# Designing a minibinder against uracil phosphoribosyltransferase

Target, uracil phosphoribosyltransferase: MAKTLRVVVPPHPLIAHWLTVLRHEGTPPALFRTAMEELGRWLSYEAIRDWLPHRRDEIKTPLASTEGTVIETAVPLLVAPIFPGGLQLWEGARQVLPSAELCLGGLPEAIEAQAGVVLLLDQIRQGDELIELLRRLEQLGVEAPRLRVITALTASPGLKQIGETYPEITIHTACIDADLDEQGRILPGIGDPLQRLGIRTAQPH

Starting binder, 81 residues: SVKEILMEKFGLKEDEVVFADTPEEVQEAQEKVIGKGKKSVVVDKDVVLVMAMKDGNLIVNVFPAEDVEDVVPDEEFLKSL

The two are predicted to dock like this:
């Protein structure tokens, strides 16, 4: 039986709280940025829980020898934040991701065969953007078990599209909303992240 | 009815199979699974969401709404909780 698209929603009230801050129309840009950062931190924490390579090692405390858990830093971890809000998610994610290498401006030209890859997207709406990224990752040899997709919010229409093409990936999010408006924005949603984050660009986007 | 078929296939009560007409109904269903540790199947216009708590997280398996009569639980769903 083919796998179906799996979405993981951590139930922690702090995640729900920060999503509520993103949703509230009165939230000013500085607080919106903080909420996005906090979601990046806690969603990433959950996304790596059963995924991150680790080992037991013998260590010495000042008083005794003991065993501890140590992250396998020899396995590369690449993080690709996607414009506009992916960088704000990264601000939180970097605090919990061990030895992560940041990939700016999209995906790198080559990825090590054993590397874990994390995509950070502020939202997954109609799915087209993520599907294009997934096609590129497939061309780079990144298989679904090595990939985590983290987004603050997603919606049923985009999940339908992604599941038809890439049913084997896992997406971590704070919530699934049911709908998109005529302009492809999530309903009830969080509004337009570019405006909500207070980002001014020199070029059209 | 499709609702009765889903109830039987997934071993669910009537209030655990939700045909959502509004975004609030989808959100409420997610919150009920999280808060009460139950299972649920939610059908909206685009997808069927098969939802259960596993290892402290809400796990949602997503199917196209067009496939609703062909959606079946896997063994992990039947054994969860």
């Amino acid at each position: 039986m083919a796998k179906t698209l799996r979405v993981v929603v951590p139930p922690h009230p702090l995640i729900a709280h920060w999503l509520t801050v993103l949703r509230h129309e009165g939230t000013p840009p500085a607080l919106f940025r903080t909420a996005m950062e906090e979601l990046g931190r806690w969603l990433s924490y959950e996304a790596i829980r059963d995924w991150l390579p680790h080992r037991r090692d013998e260590i010495k405390t000042p008083l005794a020898s003991t065993e501890g858990t140590v992250i396998e830093t020899a396995v590369p971890l690449l993080v690709a934040p996607i414009f506009p809000g992916g960088l704000q998610l990264w601000e939180g994610a970097r605090q919990v991701l061990p030895s992560a290498e940041l990939c700016l401006g999209g995906l790198p030209e080559a990825i090590e065969a054993q590397a874990g890859v994390v995509l950070l997207l502020d939202q997954i709406r109609q799915g087209d953007e993520l599907i294009e990224l997934l096609r590129r990752l497939e061309q780079l040899g990144v298989e679904a078990p090595r990939l985590r997709v983290i987004t603050a919010l997603t919606a049923s229409p985009g999940l339908k599209q992604i599941g038809e093409t890439y049913p084997e990936i896992t997406i971590h999010t704070a919530c699934i909303d049911a709908d998109l408006d005529e302009q492809g924005r999530i309903l009830p949603g969080i509004g337009d992240p570019l405006q909500r984050l207070g980002i001014r660009t020199a070029q059209p986007h | 009815s499709v609702k009765e078929i889903l109830m039987e296939k997934f071993g669910l009560k009537e209030d655990e199979v939700v045909f959502a007409d509004t975004p609030e109904e989808v959100q409420e269903a997610q919150e009920k699974v999280i808060g009460k540790g139950k299972k649920s199947v939610v059908v909206d216009k685009d997808v069927v969401l098969v939802m259960a708590m596993k290892d402290g997280n809400l796990i949602v398996n997503v199917f196209p709404a067009e496939d609703v009569e062909d959606v079946v639980p896997d063994e992990e769903f039947l054994k969860s909780l």

All structures and outcomes described here are a model's predictions and have not been tested by experiment.

## The binder's third and fourth strands

Round 1 introduced V47D and M53L into the starting binder, the first incumbent. Val47 had rested against target Ser156 and Lys160, while Met53 only grazed target Pro11. With both mutations in place, the binder was predicted to underperform the incumbent by far. No reliable complex emerged. Burying a charged aspartate in place of valine may have been costly, though M53L could have contributed.

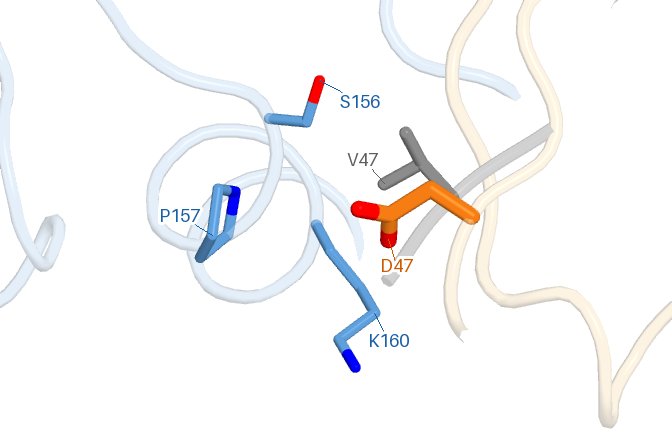
V47D beside target Ser156, Pro157 and Lys160, with the old side chain gray, the new one orange and target residues blue. Only one of the repeated predictions is pictured each time, with dashes for its possible hydrogen bonds; the discussion ignores those that don't recur across predictions.

Round 2 combined I59L and V62K. Binder Ile59 had lain against target Arg6 and Val8; Val62 had hydrogen-bonded to Leu5, backbone to backbone, and touched Leu5 and Leu159. Predicted engagement of the target waned sharply, leaving no dependable binding mode. Both mutations removed beta-branched residues, which favor strands, and lysine probably suited the leucine patch poorly.

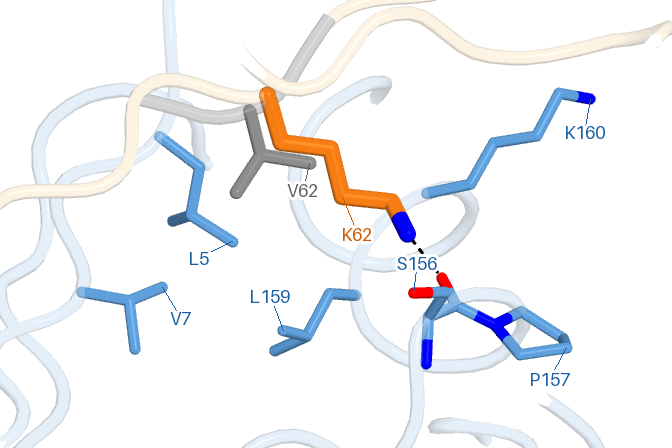
V62K near target Leu5, Val7 and Leu159.

Round 3 tried G56W, at a binder glycine that skimmed target Pro11, and V62Y, at the valine between target Leu5 and Leu159. Computed binding was far weaker, and the binder could not be placed with confidence. Tyrosine may have been too bulky, or the loop may have needed glycine's flexibility.

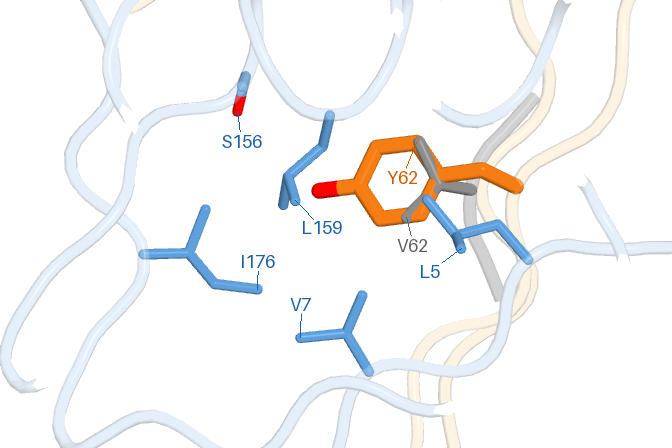
V62Y near target Leu5, Val7 and Leu159.

Round 4 made L49K, D55L and D74E. Binder Leu49 had no stable target contact, Asp55 hydrogen-bonded through its backbone to target Arg49, and Asp74 brushed Met1. Against the incumbent, the variant lost heavily on predicted affinity. Without a trustworthy complex, the cause remained unclear, although lysine in a hydrophobic strand position might have disturbed the binder's fold.

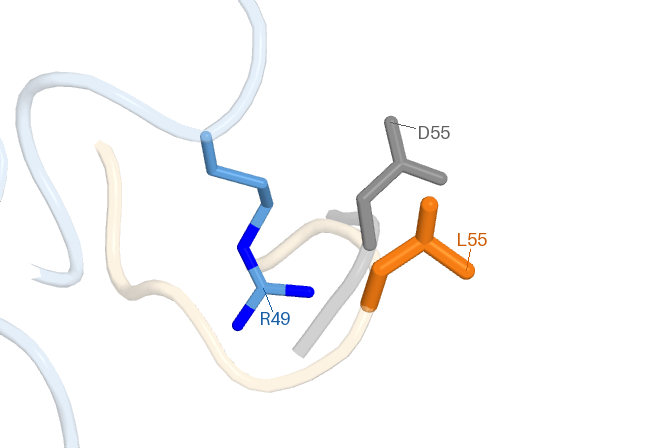
D55L beside target Arg49.

## Contacts around the target's N-terminal strand

Round 5 brought Q30F, P64A and D70N. Binder Gln30 had hydrogen-bonded to the backbone of target Ile176, Pro64 had leaned on Lys160, and Asp70 had no lasting partner. Introduced into the incumbent, the mutations produced a predicted gain in binding, and all were carried forward.

Phe30 lay against target Ile176, Ala64 kept the Lys160 contact, and Asn70 formed a backbone hydrogen bond with Ala2. Binder Asp46 replaced Glu66 as the salt-bridge partner of target Lys160. The added hold on the target's N-terminus may have helped, but no mutation could be credited alone.

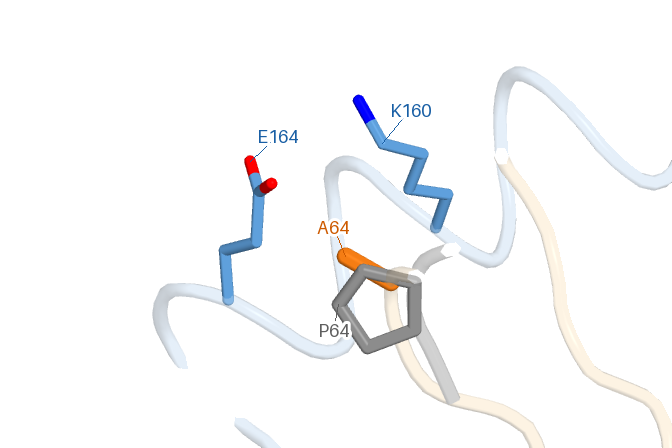
P64A near target Lys160 and Glu164.

Round 6 paired N57K with V62Y. Binder Asn57 had touched target Val8 and Pro10 and hydrogen-bonded to Glu46; Val62 had paired with Leu5 and touched Leu159. The predicted consequence was greatly weakened binding, with no credible complex. Tyr62 had now fared badly alongside different mutations, suggesting too little room for its ring.

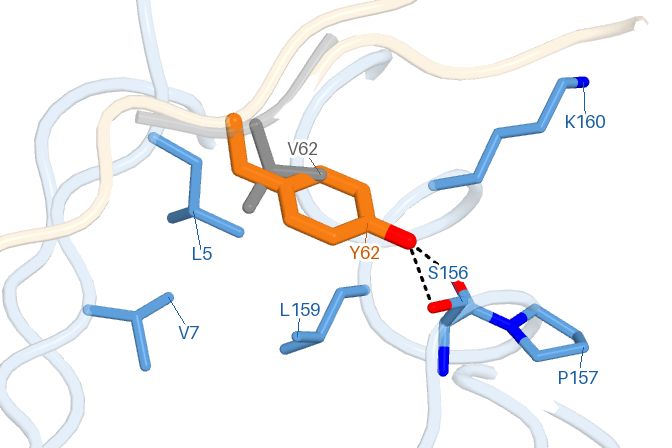
V62Y among target Leu5, Ser156 and Leu159.

Round 7 tested I59R, A64P and D74E. Binder Ile59 had covered target Arg6 and Val8, Ala64 had met Lys160, and Asp74 had grazed Thr4. With these in place, the binder appeared in the model to fall far short of the incumbent. Arg59 only skimmed target Val7 and Val8, while Pro64 touched Lys160 and Glu164, and Glu74 formed a salt bridge with Arg6. Losing isoleucine's hydrophobic contact probably outweighed these additions.

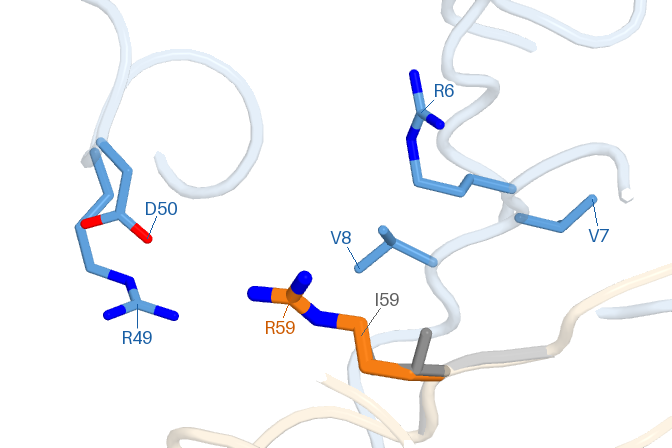
I59R near target Arg6, Val7 and Val8.

Round 8 made D44Y and N61E. Binder Asp44 had sat near the like-charged target Asp179, and Asn61 had touched and hydrogen-bonded to Thr4. Predicted engagement of the target intensified, and this variant became the incumbent. Tyr44 lay against target Ala178 and Asp179, hydrogen-bonding to the latter, while Glu61 kept the Thr4 bond and reached Arg6. Relieving repulsion and placing an acid near arginine were both plausible benefits, though neither was isolated.

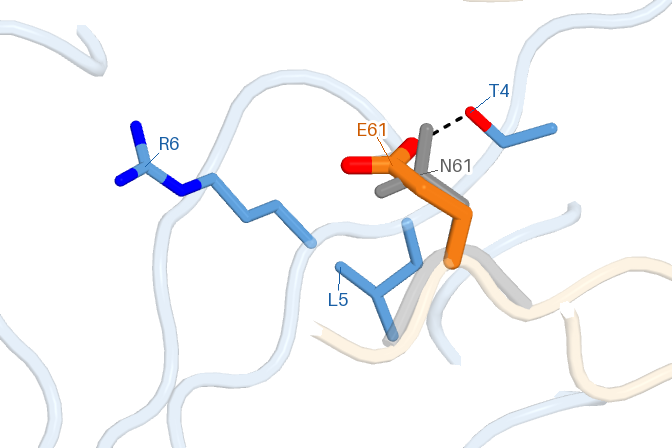
N61E beside target Thr4, Leu5 and Arg6.

## The second helix and the paired strand

Round 9 tried P23D and V72F. Binder Pro23 had lightly touched target Ala178 and Asp179; Val72 had contacted Met1 and made a backbone hydrogen bond with Ala2. Computed binding was weaker. Asp23 hydrogen-bonded to the backbone of target Ala178 but approached the like-charged Asp177, and Phe72 lost the Ala2 bond. Either cost could have offset the new contacts.

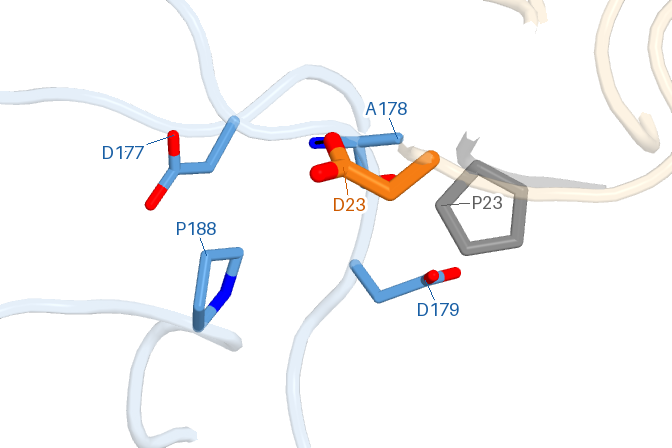
P23D near target Asp177, Ala178 and Asp179.

Round 10 combined F30L and E61Q. Binder Phe30 had rested on target Ile176, and Glu61 had hydrogen-bonded to Thr4 and touched Arg6. Against the incumbent, the variant lost on predicted affinity. Leu30 scarcely reached target Ile176, while Gln61 kept the Thr4 bond but lost the Arg6 contact, perhaps because it lacked a complementary charge.

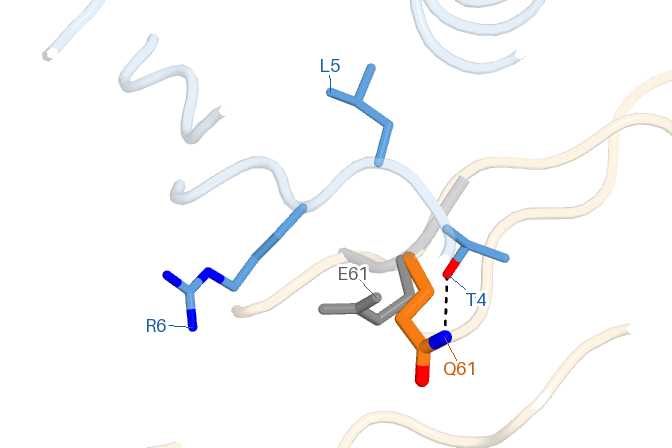
E61Q beside target Thr4, Leu5 and Arg6.

Round 11 again made E61Q, at the glutamate spanning target Thr4 and Arg6, now with G56V, at the glycine skimming Pro11. Introduced into the incumbent, the pair produced a predicted loss in binding. Val56 added no firm contact, and Gln61 again missed target Arg6. As in round 10, binder Asp55 and Asp67 lost target Arg49 and Ala2, respectively. The repeated pattern implicated E61Q without proving it responsible.

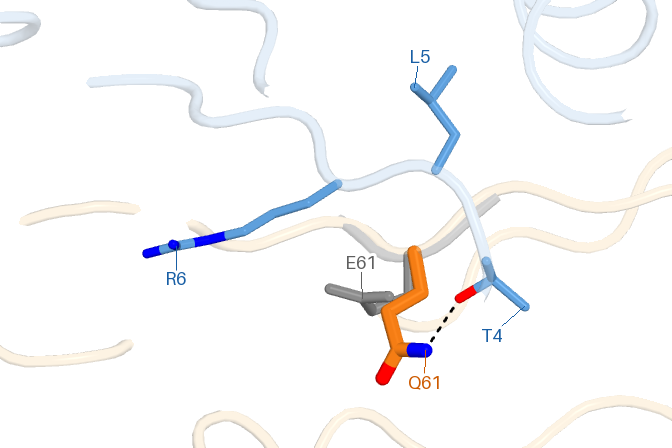
E61Q near target Thr4, Leu5 and Arg6.

Round 12 made F30L, E61R and V62A, at binder residues that had contacted target Ile176, Thr4 and Arg6, and Leu5 and Leu159, respectively. The predicted consequence was weakened binding. Leu30 again made only slight contact, and Arg61 brought positive charge beside target Arg6. Ala62 kept the backbone bond to target Leu5 but no longer reached Leu159. Repulsion and poorer packing probably both mattered.

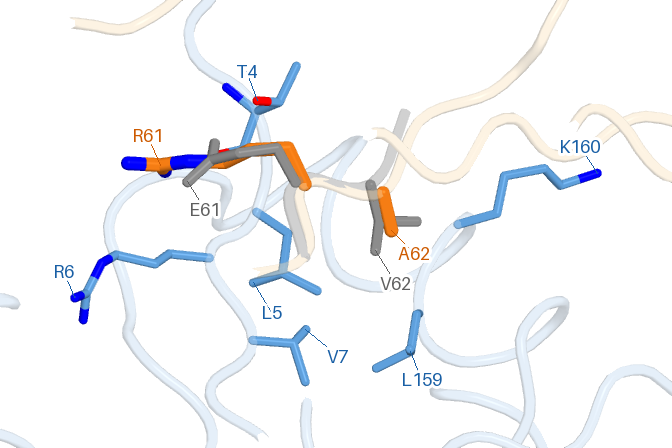
E61R and V62A near target Thr4, Arg6 and Leu159.

Round 13 tested L58F and F63Y. Binder Leu58 had met target Val9 through both backbone hydrogen bonding and packing, and Phe63 had touched Thr4. With these in place, the binder was predicted to trail the incumbent badly. Phe58 kept its contacts, and Tyr63 gained a hydrogen bond to target Thr4 as Glu61 lost its own. Binder Ile34 and Asn57 slipped off target Pro11 and Pro10. The larger side chains may have shifted the interface, but the contacts did not explain so large a drop.

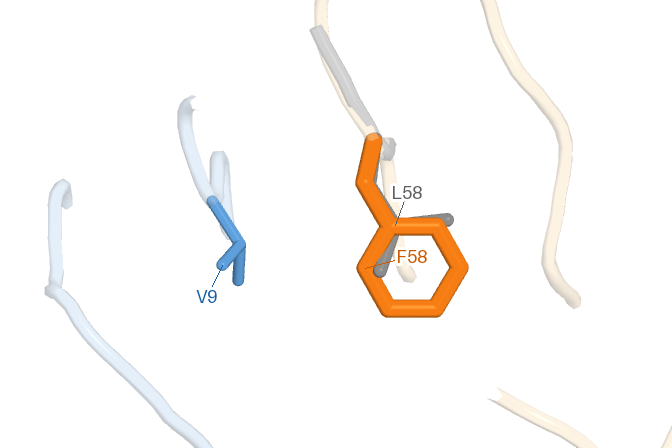
L58F beside target Val9.

Round 14 brought I34T, E61Y and V62I. Binder Ile34 had touched target Pro11, Glu61 had spanned Thr4 and Arg6, and Val62 had met Leu5 and Leu159. Predicted engagement of the target waned. Thr34 kept its contact, and Ile62 added packing against target Leu5 and Ser156, but Tyr61 lost the Thr4 hydrogen bond. Extra packing apparently did not replace glutamate's polar interactions.

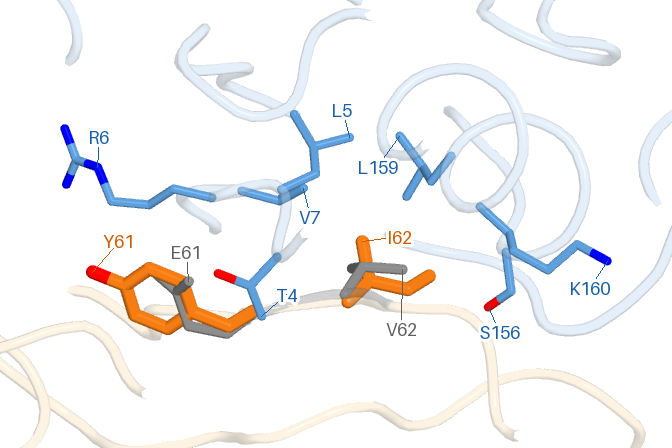
V62I and E61Y near target Thr4, Leu5, Arg6 and Leu159.

## The flanking loops and helices

Round 15 made D46E, E66D and V71A. Binder Asp46 had formed a salt bridge with target Lys160, Glu66 had sat near the like-charged Glu164, and Val71 had brushed Ala2, Lys3 and Thr4. Computed binding was weaker. Glu46 kept the bridge, Asp66 withdrew from the target, and Ala71 grazed only target Ala2. Binder Glu61 and Asp67 lost target Arg6 and Ala2, so a looser hold on the N-terminal segment may have outweighed the reduced repulsion.

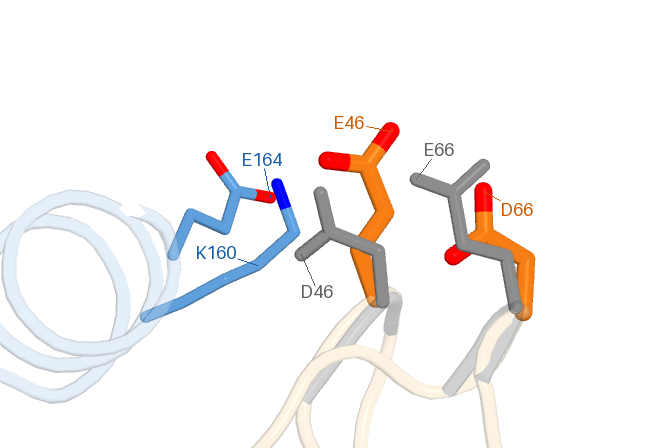
D46E and E66D near target Lys160 and Glu164.

Round 16 tried I34K, L49F and V71F. Binder Ile34 had rested on target Pro11, while Leu49 had grazed Ser156 and Val71 had skimmed Ala2 through Thr4. Against the incumbent, the variant lost on predicted affinity. Lys34 still touched target Pro11, Phe49 met Ser156 and Ile176, and Phe71 met Thr4, although binder Asn57 lost Pro10. These largely fuller contacts offered no clear explanation.

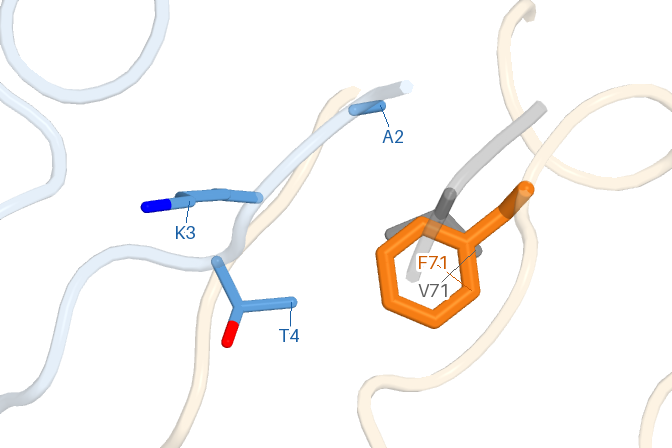
V71F near target Ala2, Lys3 and Thr4.

Round 17 paired F30Q and I34L, at binder residues lying against target Ile176 and Pro11, respectively. Introduced into the incumbent, they produced essentially no net change in predicted binding and were not kept. Gln30 only brushed target Ile176, Leu34 retained Pro11, and binder Asn57 gained contact with Glu46. Phe30 therefore seemed dispensable, at least alongside Leu34.

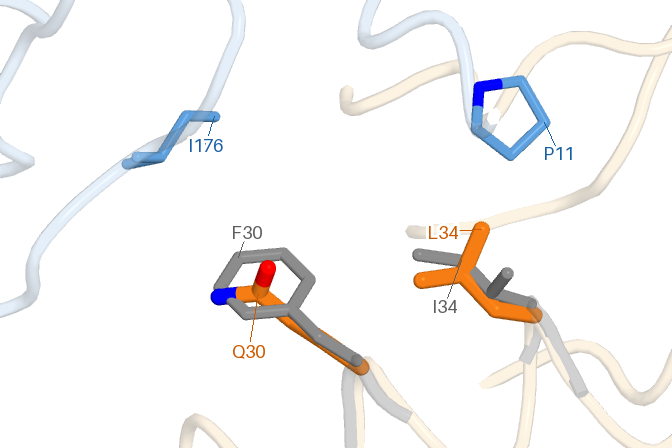
I34L and F30Q near target Pro11 and Ile176.

Round 18 combined E61I and D67F. Binder Glu61 had hydrogen-bonded to target Thr4 and touched Arg6, and Asp67 had contacted Ala2. The predicted consequence was weakened binding. Ile61 touched the same residues without the hydrogen bond, while Phe67 left target Ala2 for Glu164. As with Tyr61, packing seemed a poor substitute for glutamate's chemistry.

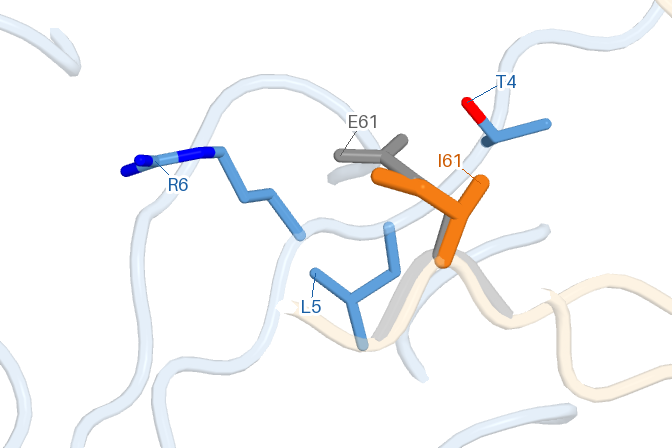
E61I beside target Thr4, Leu5 and Arg6.

## The interface as a whole

The best design came from round 8 and carried Q30F, D44Y, N61E, P64A and D70N. Its interface was modelled with confidence, and its predicted binding far exceeded that of the starting binder.

Final binder: SVKEILMEKFGLKEDEVVFADTPEEVQEAFEKVIGKGKKSVVVYKDVVLVMAMKDGNLIVEVFAAEDVENVVPDEEFLKSL

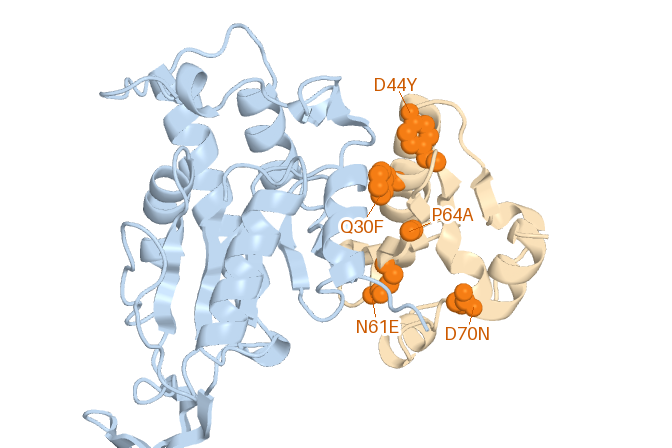
The final complex, with the target pale blue, the binder pale orange and side chains that differ from the start as orange spheres.

The predictions favored a binder strand whose Leu58, Val60 and Val62 paired backbones with target Val9, Val7 and Leu5. Compact hydrophobic side chains suited this core: isoleucine at 59 over target Arg6 and Val8, valine at 62 against Leu159, and valine at 47 against Ser156 and Lys160. Position 61 did best as glutamate, hydrogen-bonding to target Thr4 beside Arg6.

Around that core, the favored design placed Tyr44 and Lys45 against target Asp179, Asp46 against Lys160, and the backbones of Asn70 and Val72 against Ala2. Binder positions 30 and 34 showed some tolerance. Because mutations always came in groups, individual preferences remained inferences, but the predictions argued against charges at 47, 59 or 62, added aromatic bulk at 58 or 62, and like charges near target Arg6, Asp177 or Asp179.